Client: The target is chorismate mutase from Actinomycetes, possibly just one domain of it, and the binder is a 119-residue nanobody.

Target sequence: MFVPTSAIPTTTSSAANMVTTSTGPDEHIADLRDHINDIDTQLVDLWRQRAALSKEIGTTRVAAGGTRLVLSREREILQHFSTELGEDGTQLALLLLRAGRGKL

Starting nanobody: QVQLQESGGGLVQAGGSLRLSCAASGSISNIIIIGWYRQAPGKLRELVAAIYSDGSTIYADSVKGRFTISRDNAKNTVYLQMNSLKAEDTAVYYCNAFSIKKYKLNDYWGQGTQVTVSS

Folding the sequences together gives this model.
């Protein structure tokens, strides 16, 4: 018993199956938010990496007979962030330095 | 622009206490770190304690547990409470303020106050 085979399947659309979602500005904003979420994830990871390196430097310095903290180094970091990001940079650097001293 | 005035130094017996004060005036809103250094004759100036604008504090290992830095914002004054004083604490104590304004670093020093610990 032969079943005829169509060379090209025919597809039927109905109005009930043609639901369109809002596009344009809303979809673009959702895409931008996804990128921001990715950036935020990277920022958290970089924060943790930096804090871990700073703590390791501090413990290495103490083990070598030095001090855990070097204020001249902290001042350089504060200047760098202030130069790049202004007053917000100063506040960010204060948080980063505190995290590196062992408080998160 | 920032003026720092220390007070509270003097002669004290070993095991005693002193409280140093550093009154700040002028453009004080830009101060990020304020604290104390000391210098004994023939020695390099060393950090003793500091307080950051976010309220966090740091101490030299030689003074941890004996010295306490604090701030009175109403008086724009930073204090160093020095307890259990030892002969090795004898030095000139300097107040220092570090500020950043419009990307310029400024480092201000007081005139110093003598602390002498006798046995």
């Amino acid at each position: 018993m032969f079943v005829p085979t169509s060379a090209i399947p025919t597809t039927t659309s109905s109005a009930a199956n043609m639901v369109t979602t809002s596009t344009g500005p809303d979809e673009h904003i959702a895409d931008l938010r996804d990128h921001i979420n990715d950036i935020d994830t990277q920022l958290v990871d970089l924060w943790r990496q930096r804090a871990a390196l700073s703590k390791e430097i501090g413990t290495t310095r103490v083990a070598a007979g030095g001090t855990r903290l070097v204020l001249s180094r902290e001042r350089e970091i504060l200047q760098h962030f202030s130069t790049e990001l202004g007053e917000d940079g100063t506040q960010l650097a204060l948080l980063l330095l505190r995290a590196g001293r062992g408080k998160l | 622009q920032v003026q720092l005035q220390e007070s509270g130094g003097g002669l004290v017996q070993a095991g005693g206490s002193l409280r140093l004060s550093c009154a700040a005036s002028g453009s004080i809103s830009n101060i990020i770190i304020i604290g104390w250094y000391r210098q004994a004759p023939g020695k390099l100036r060393e950090l003793v304690a500091a307080i950051y604008s976010d309220g966090s504090t740091i101490y030299a290992d030689s003074v941890k547990g004996r010295f306490t830095i604090s701030r009175d914002n109403a008086k724009n004054t930073v204090y160093l409470q020095m307890n259990s004083l030892k002969a090795e604490d004898t030095a000139v104590y300097y107040c220092n303020a570090f500020s950043i304004k419009k990307y310029k670093l400024n480092d201000y020093w007081g005139q110093g106050t003598q602390v002498t610990v006798s046995s």

What does the site look like?

Consultant: It is mostly helical. The target presents leucines 69, 71, 78 and 94 among polar and charged residues, including Glu74, Gln79, Ser82, Thr90 and arginines 75, 98 and 101. Numbering runs sequentially along each chain, without an antibody scheme. All the structures and effects on binding here come from computation, not measurement.

Client: With the starting nanobody as the incumbent, what do Tyr52Ile in CDR2 and Leu105Tyr in CDR3 do?

Consultant: Predicted affinity is essentially unchanged, so the incumbent stays. Tyr52 hydrogen-bonds to the target's Glu74 and Arg101 and lies against Leu94, whereas isoleucine hardly reaches them. Tyr105 rests on the target's Gln79, as leucine does. New contacts may compensate: the binder's Ile33 meets Arg75, its Phe98 meets Gln79, and its Asp54 switches salt-bridge partners from Arg98 to Arg101.

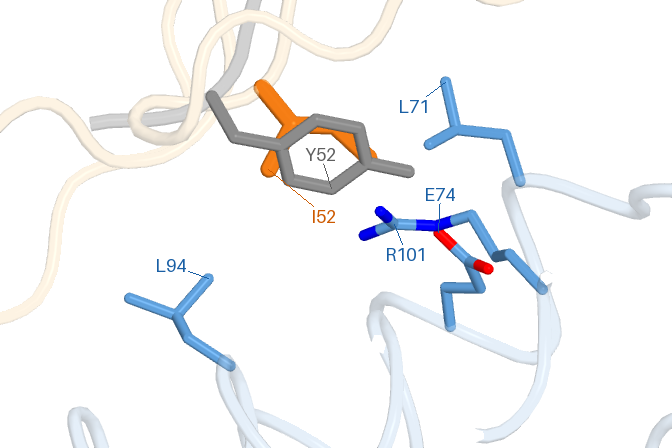
Tyr52Ile near the target's Glu74, Leu94 and Arg101, with the old side chain gray, the new one orange and target residues blue. In every panel, a dashed line is a polar contact in that particular model; a bond that most other predictions lack is treated as absent in the text.

Client: What about Ile32Trp in CDR1 with Tyr103Lys in CDR3?

Consultant: That variant is predicted to weaken binding. Ile32 sits against the target's Leu78, Thr90 and Leu94, and Tyr103 against Ser82, Thr83 and Gly86. Tryptophan may be too bulky for the first patch, but the variant has no reliable modelled pose to check that against.

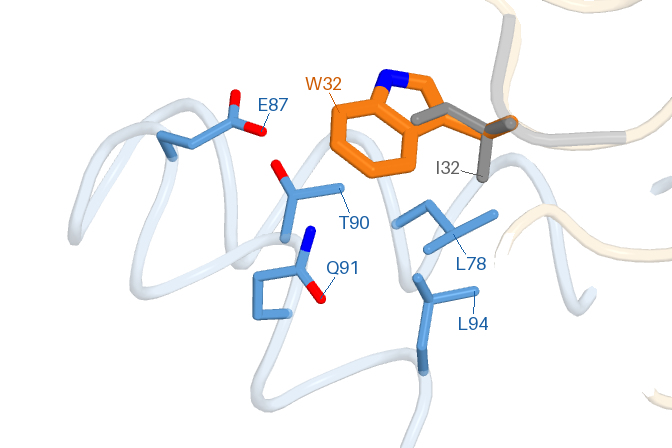
Ile32Trp with the target's Leu78, Thr90 and Leu94.

Client: And Tyr52Trp with Phe98Leu in CDR3?

Consultant: Predicted affinity decreases. Tryptophan lacks the hydroxyl that tyrosine offers the target's Glu74 and Arg101, and leucine removes the ring lying against Arg75 and Leu78. Either could matter, though the variant's placement is too uncertain to say.

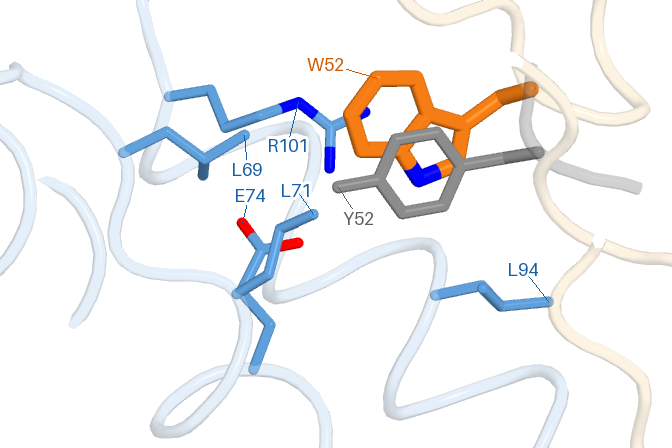
Tyr52Trp beside the target's Glu74, Leu94 and Arg101.

Client: How do Ile100Leu and Tyr103Gly, both in CDR3, fare?

Consultant: They are predicted to strengthen binding, and this variant becomes the incumbent. Leu100 keeps isoleucine's contacts with the target's Leu78 and Ser82 and adds Gln79. Gly103 gives up the tyrosine's packing but makes a backbone hydrogen bond to Gln79. Glycine's flexibility may let the loop settle against the helix, although the two contributions cannot be separated.

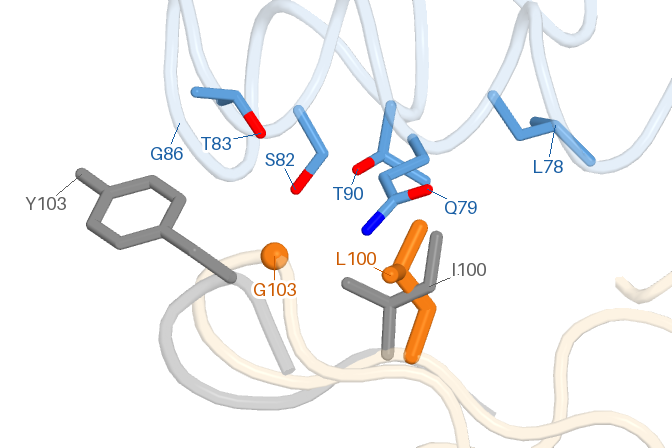
Ile100Leu and Tyr103Gly along the target's Leu78, Gln79, Ser82 and Thr83.

Client: What happens with Asp54Arg in CDR2 and Asp107Gln in CDR3?

Consultant: Predicted affinity decreases sharply. In the incumbent, Asp54 forms a salt bridge with the target's Arg98, and Asp107 another with Arg75. Both negative charges go, and a positive one arrives near Arg98. Repulsion is plausible, but no dependable pose emerges.

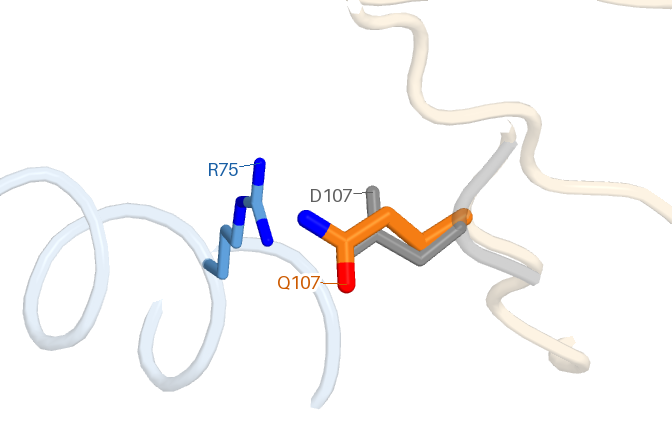
Asp107Gln near the target's Arg75, with the variant laid onto the earlier design's pose.

Client: Suppose CDR2 takes Asp54Asn and Ser56Asp?

Consultant: Predicted affinity increases, giving a new incumbent. Asn54 loses the salt bridge and only brushes the target's Leu94 and Arg98. Position 56, however, goes from a hydrogen bond with Arg101 to salt bridges with both Arg98 and Arg101. The negative charge effectively moves along the loop, apparently to a spot where it serves two arginines.

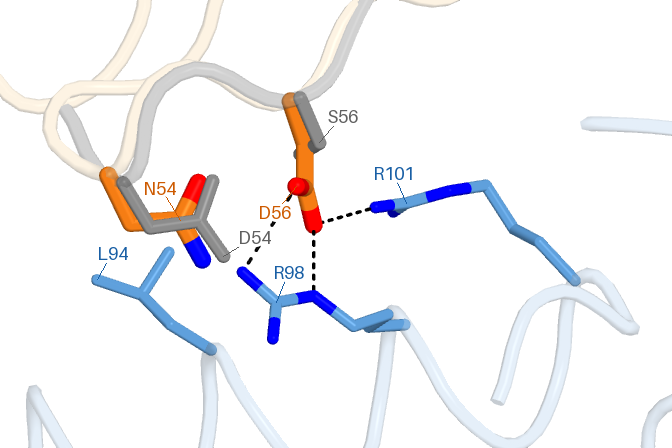
Ser56Asp and Asp54Asn facing the target's Leu94, Arg98 and Arg101.

Client: What of Tyr52Arg with its neighbor Ser53Met?

Consultant: The pair is predicted to weaken binding greatly. Arginine replaces a ring that contacts the target's Leu94 and Arg101, possibly setting like charges together. Methionine enlarges a serine that just grazes Leu94. Without a trustworthy pose, neither can be singled out.

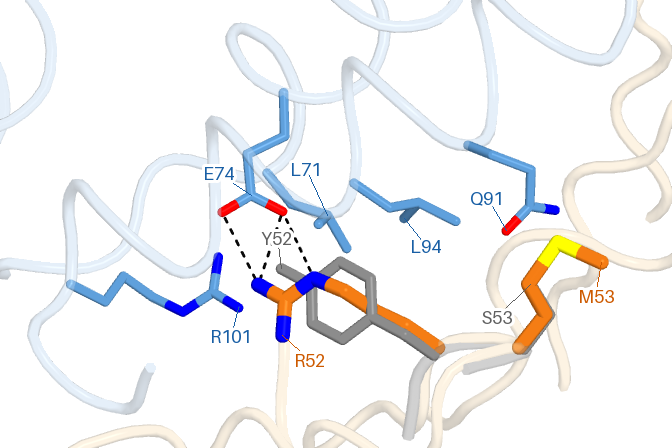
Tyr52Arg and Ser53Met near the target's Glu74, Leu94 and Arg101.

Client: How about serines in CDR3, Leu100Ser and Gly103Ser?

Consultant: Predicted affinity decreases. Leu100 covers the target's Leu78 and Gln79, while the small, polar serine holds no lasting contact. Ser103 loses the backbone hydrogen bond to Gln79 and only skims Ser82. The binder's Leu105 picks up contacts with Leu78 and Gln79, seemingly too little to compensate.

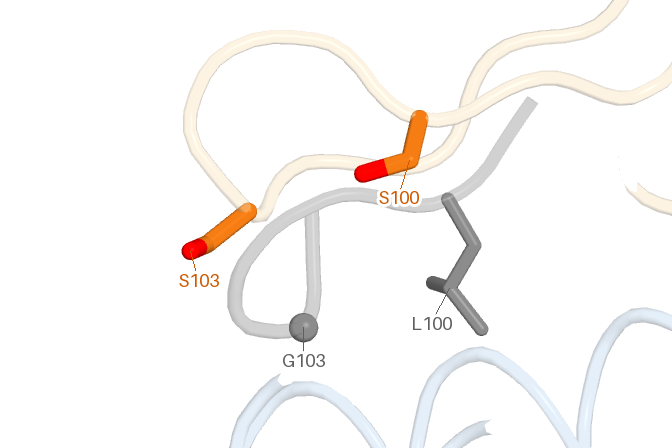
Gly103Ser and Leu100Ser, with the old binder laid onto the new pose and no target residue close enough to be drawn.

Client: And glutamines, Gly103Gln and Asp107Gln?

Consultant: There is a large decrease in predicted affinity. Gln103 keeps the backbone hydrogen bond to the target's Gln79, but neutral Gln107 scarcely reaches Arg75, so that salt bridge is gone. The binder's Leu100 also slips from Leu78 and Gln79 toward Thr90. The cost may reflect that shift as well as the lost charge.

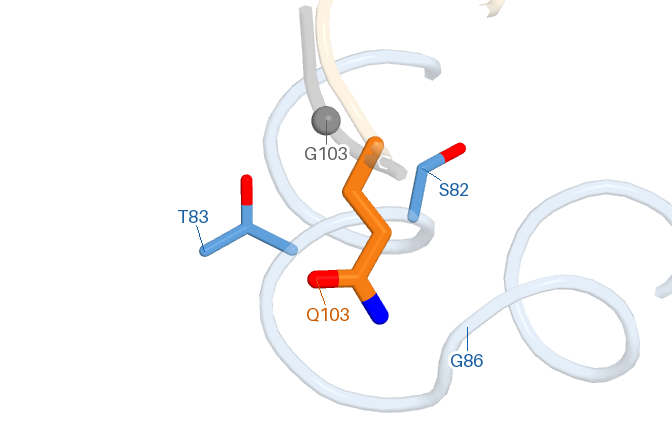
Gly103Gln beside the target's Ser82, Thr83 and Gly86.

Client: What do Asn54Tyr and Asp56Glu do to CDR2?

Consultant: They are predicted to weaken binding substantially. Glutamate keeps the charge that pairs Asp56 with the target's Arg98 and Arg101 but holds it farther out, while tyrosine adds bulk where asparagine makes only light contact. No convincing pose results, so I can infer only that keeping the charge is not enough here.

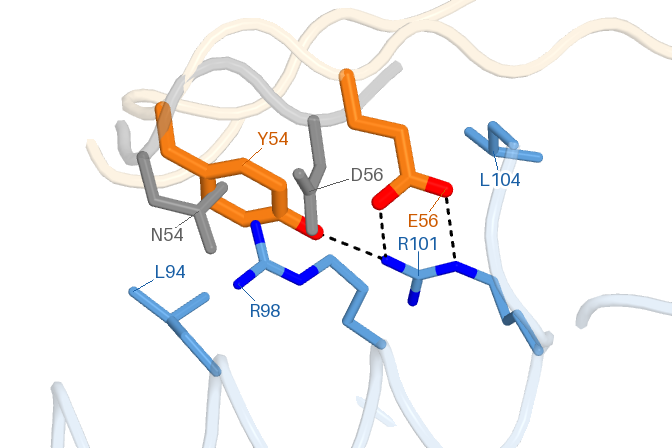
Asp56Glu and Asn54Tyr near the target's Leu94, Arg98 and Arg101.

Client: In the same loop, Tyr52Met and Ile58Thr?

Consultant: Predicted affinity decreases. Methionine lies against the target's Glu74 and Leu94 but loses tyrosine's hydrogen bonds. Thr58 gives up isoleucine's packing on Leu69 and Arg101 and just brushes Leu71. Since the Ile52 variant loses those hydrogen bonds at no net predicted cost, the lost packing at 58 may well contribute.

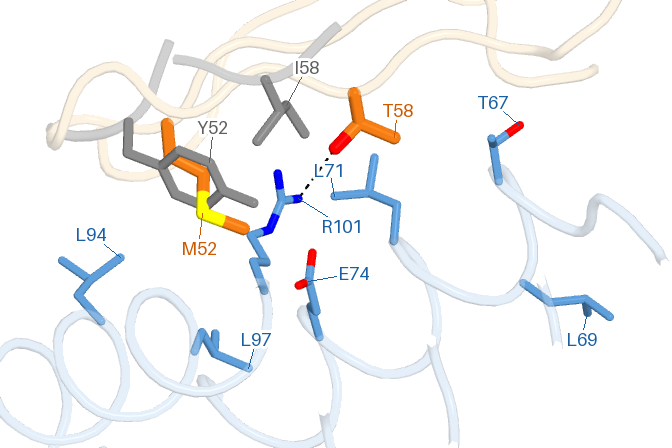
Tyr52Met and Ile58Thr among the target's Leu69, Leu71, Glu74, Leu94 and Arg101.

Client: How does Asp56Phe with Phe98Tyr compare?

Consultant: It is predicted to weaken binding markedly. Phe56 touches the target's Arg98 but forms neither salt bridge. The binder's Tyr98 keeps its packing on Arg75 and Leu78 and adds a hydrogen bond to the Arg75 backbone. With those ring contacts preserved, the missing charge at 56 is the likelier cause.

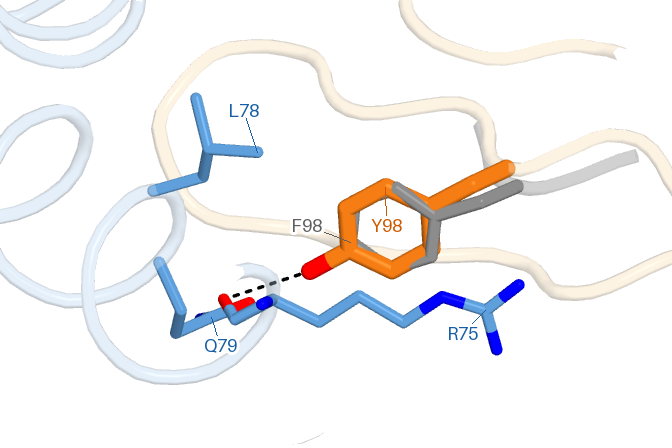
Phe98Tyr against the target's Arg75, Leu78 and Gln79.

Client: What about Ile32Leu and Asp107Ile?

Consultant: This variant's predicted affinity decreases. Leu32 keeps the target's Thr90 but loses Leu78, as does the binder's Leu100. Ile107 trades the salt bridge for a glancing contact with Arg75. Both changes at the interface could contribute, leaving Leu78 less covered and Arg75 without a close partner at 107.

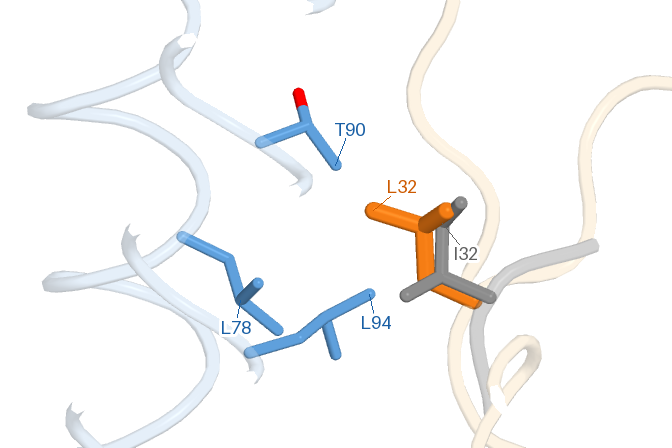
Ile32Leu near the target's Leu78, Thr90 and Leu94.

Client: And Gly103His with Asp107Thr?

Consultant: Together they are predicted to weaken binding. Histidine replaces glycine's backbone bond to the target's Gln79 with hydrogen bonds to Ser82 and packing on Ser82 and Thr83. Thr107 loses the Arg75 salt bridge and finds no stable partner. The new contacts apparently do not make up for the old ones.

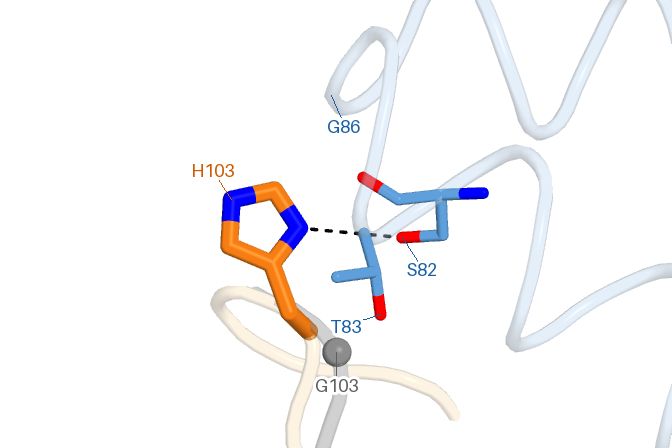
Gly103His alongside the target's Ser82, Thr83 and Gly86.

Client: What happens with Ile33Phe in CDR1 and Asp107Asn?

Consultant: Predicted affinity decreases steeply. Ile33 nestles against the target's Leu71 and Leu78, where a phenylalanine ring might not fit. Asparagine keeps aspartate's shape without the charge that pairs with Arg75. The variant cannot be placed with confidence, so both explanations are tentative.

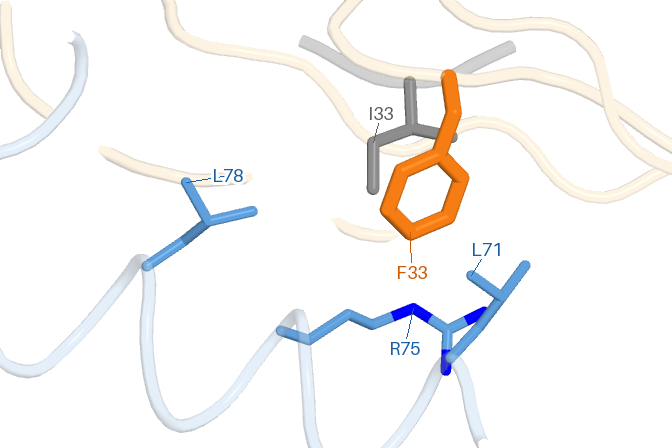
Ile33Phe beside the target's Leu71, Arg75 and Leu78.

Client: How do Asp56Ser and Leu100Phe turn out?

Consultant: They are predicted to weaken binding considerably. Serine hardly reaches the target's Arg98 and Arg101, so both salt bridges vanish. Phe100 contacts Ser82 instead of Leu78 and Gln79, and the binder's Gly103 loses its backbone bond to Gln79. The larger ring may displace CDR3 while CDR2 loses its charge pairing.

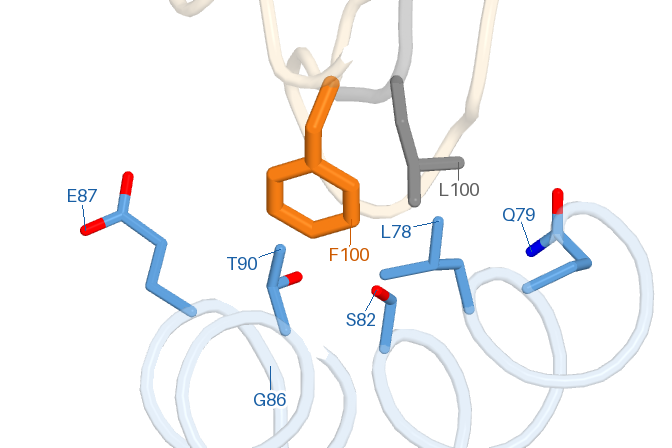
Leu100Phe near the target's Leu78, Gln79, Ser82 and Thr90.

Client: What about Leu105Asn and Asp107Val in CDR3?

Consultant: Predicted affinity increases, and this variant takes over as the incumbent. Asn105 gives up leucine's contact with the target's Gln79 and has no consistent partner. Val107 replaces the salt bridge with packing against Arg75, whose side chain has a nonpolar stretch. So that salt bridge is dispensable in this combination. The contacts do not really explain the gain, and neither substitution appears alone.

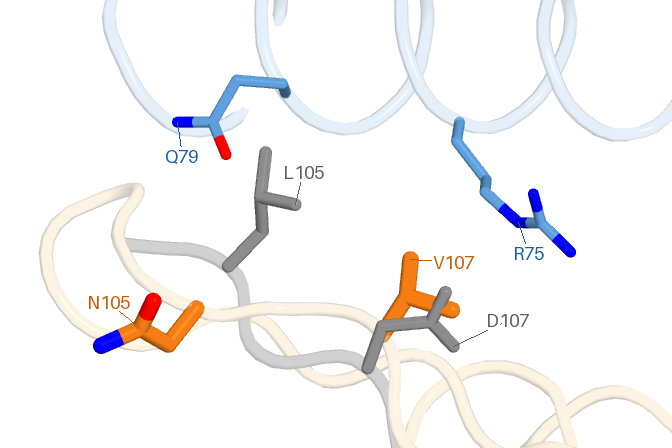
Asp107Val and Leu105Asn by the target's Arg75 and Gln79.

Client: On that background, Asp56Tyr and Gly103Thr?

Consultant: The variant is predicted to weaken binding severely. Tyr56 lies against the target's Arg98 and Arg101 but cannot form salt bridges. Thr103 loses glycine's now faint contact with Gln79, while the binder's Leu100 leaves Leu78 and its Ile33 leaves Leu71. Again, a ring seems a poor replacement for the charge at 56.

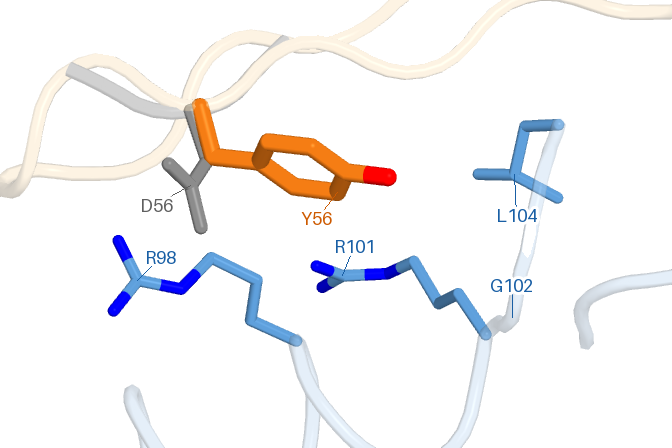
Asp56Tyr facing the target's Arg98 and Arg101.

Client: And Phe98Ile with Leu100Thr?

Consultant: Predicted affinity decreases greatly. Phe98 covers the target's Arg75 and Leu78, and Leu100 covers Leu78, Gln79 and Thr90. Both replacements are smaller and branch near the backbone, which probably thins the nonpolar contact around Leu78, though there is no credible pose to confirm it.

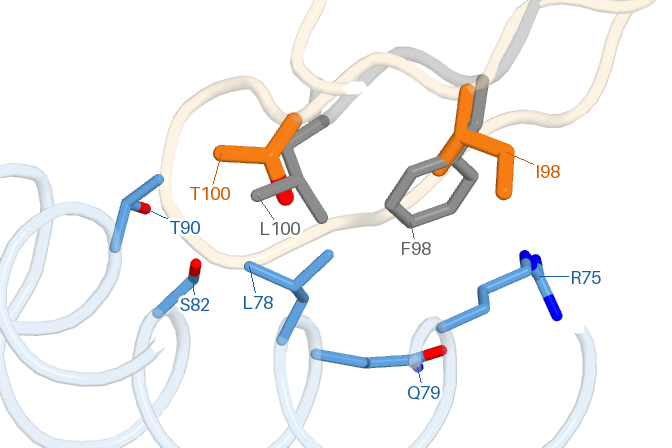
Leu100Thr and Phe98Ile near the target's Arg75, Leu78, Gln79 and Thr90.

Client: Which design is best overall?

Consultant: The incumbent carrying Asp54Asn, Ser56Asp, Ile100Leu, Tyr103Gly, Leu105Asn and Asp107Val. Its predicted affinity is far higher than the starting nanobody's, and its modelled interface is moderately confident.

Its sequence: QVQLQESGGGLVQAGGSLRLSCAASGSISNIIIIGWYRQAPGKLRELVAAIYSNGDTIYADSVKGRFTISRDNAKNTVYLQMNSLKAEDTAVYYCNAFSLKKGKNNVYWGQGTQVTVSS

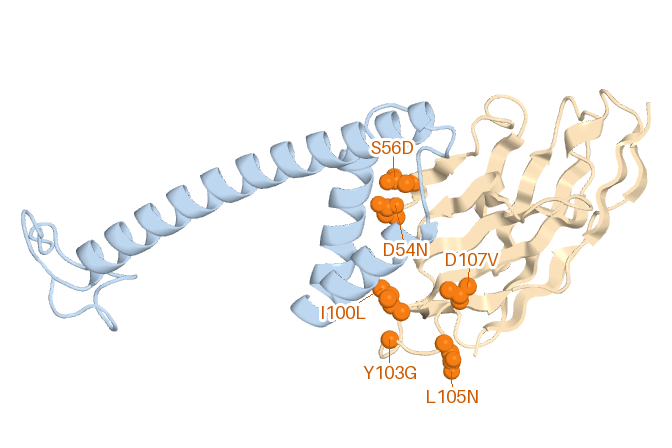
The whole final complex, with the target pale blue, the binder pale orange and the side chains that differ from the start as orange spheres.

Client: So what does this target want from a binder?

Consultant: With the caution that every substitution comes paired with another, the predictions favor nonpolar cover for the target's leucines and a well-placed acid at its Arg98 and Arg101. The binder's Ile32, Ile33, Phe98 and Leu100 gather around Leu78, while Ile58 covers Leu69 and Leu71, helped at Leu71 by framework Leu47. Asp56 pairs with both arginines, beside a neutral Asn54, and Tyr52 links Glu74, Leu94 and Arg101.

At the target's Arg75, the favored design uses hydrogen bonds from Tyr37 and Asn96 and packing from Phe98 and Val107. Valine is favored there in combination with Asn105; other neutral replacements at 107 all occur in variants with lower predicted affinity. In that design, Gly103 keeps CDR3 unencumbered and Asn106 hydrogen-bonds to the target's Gln79.

The predictions argue against large rings at binder positions 32, 33 and 100, small polar residues at 58 and 100, and losing the ring at 98. They also disfavor arginine at 52 or 54, near the target's own arginines, and replacing the aspartate at 56.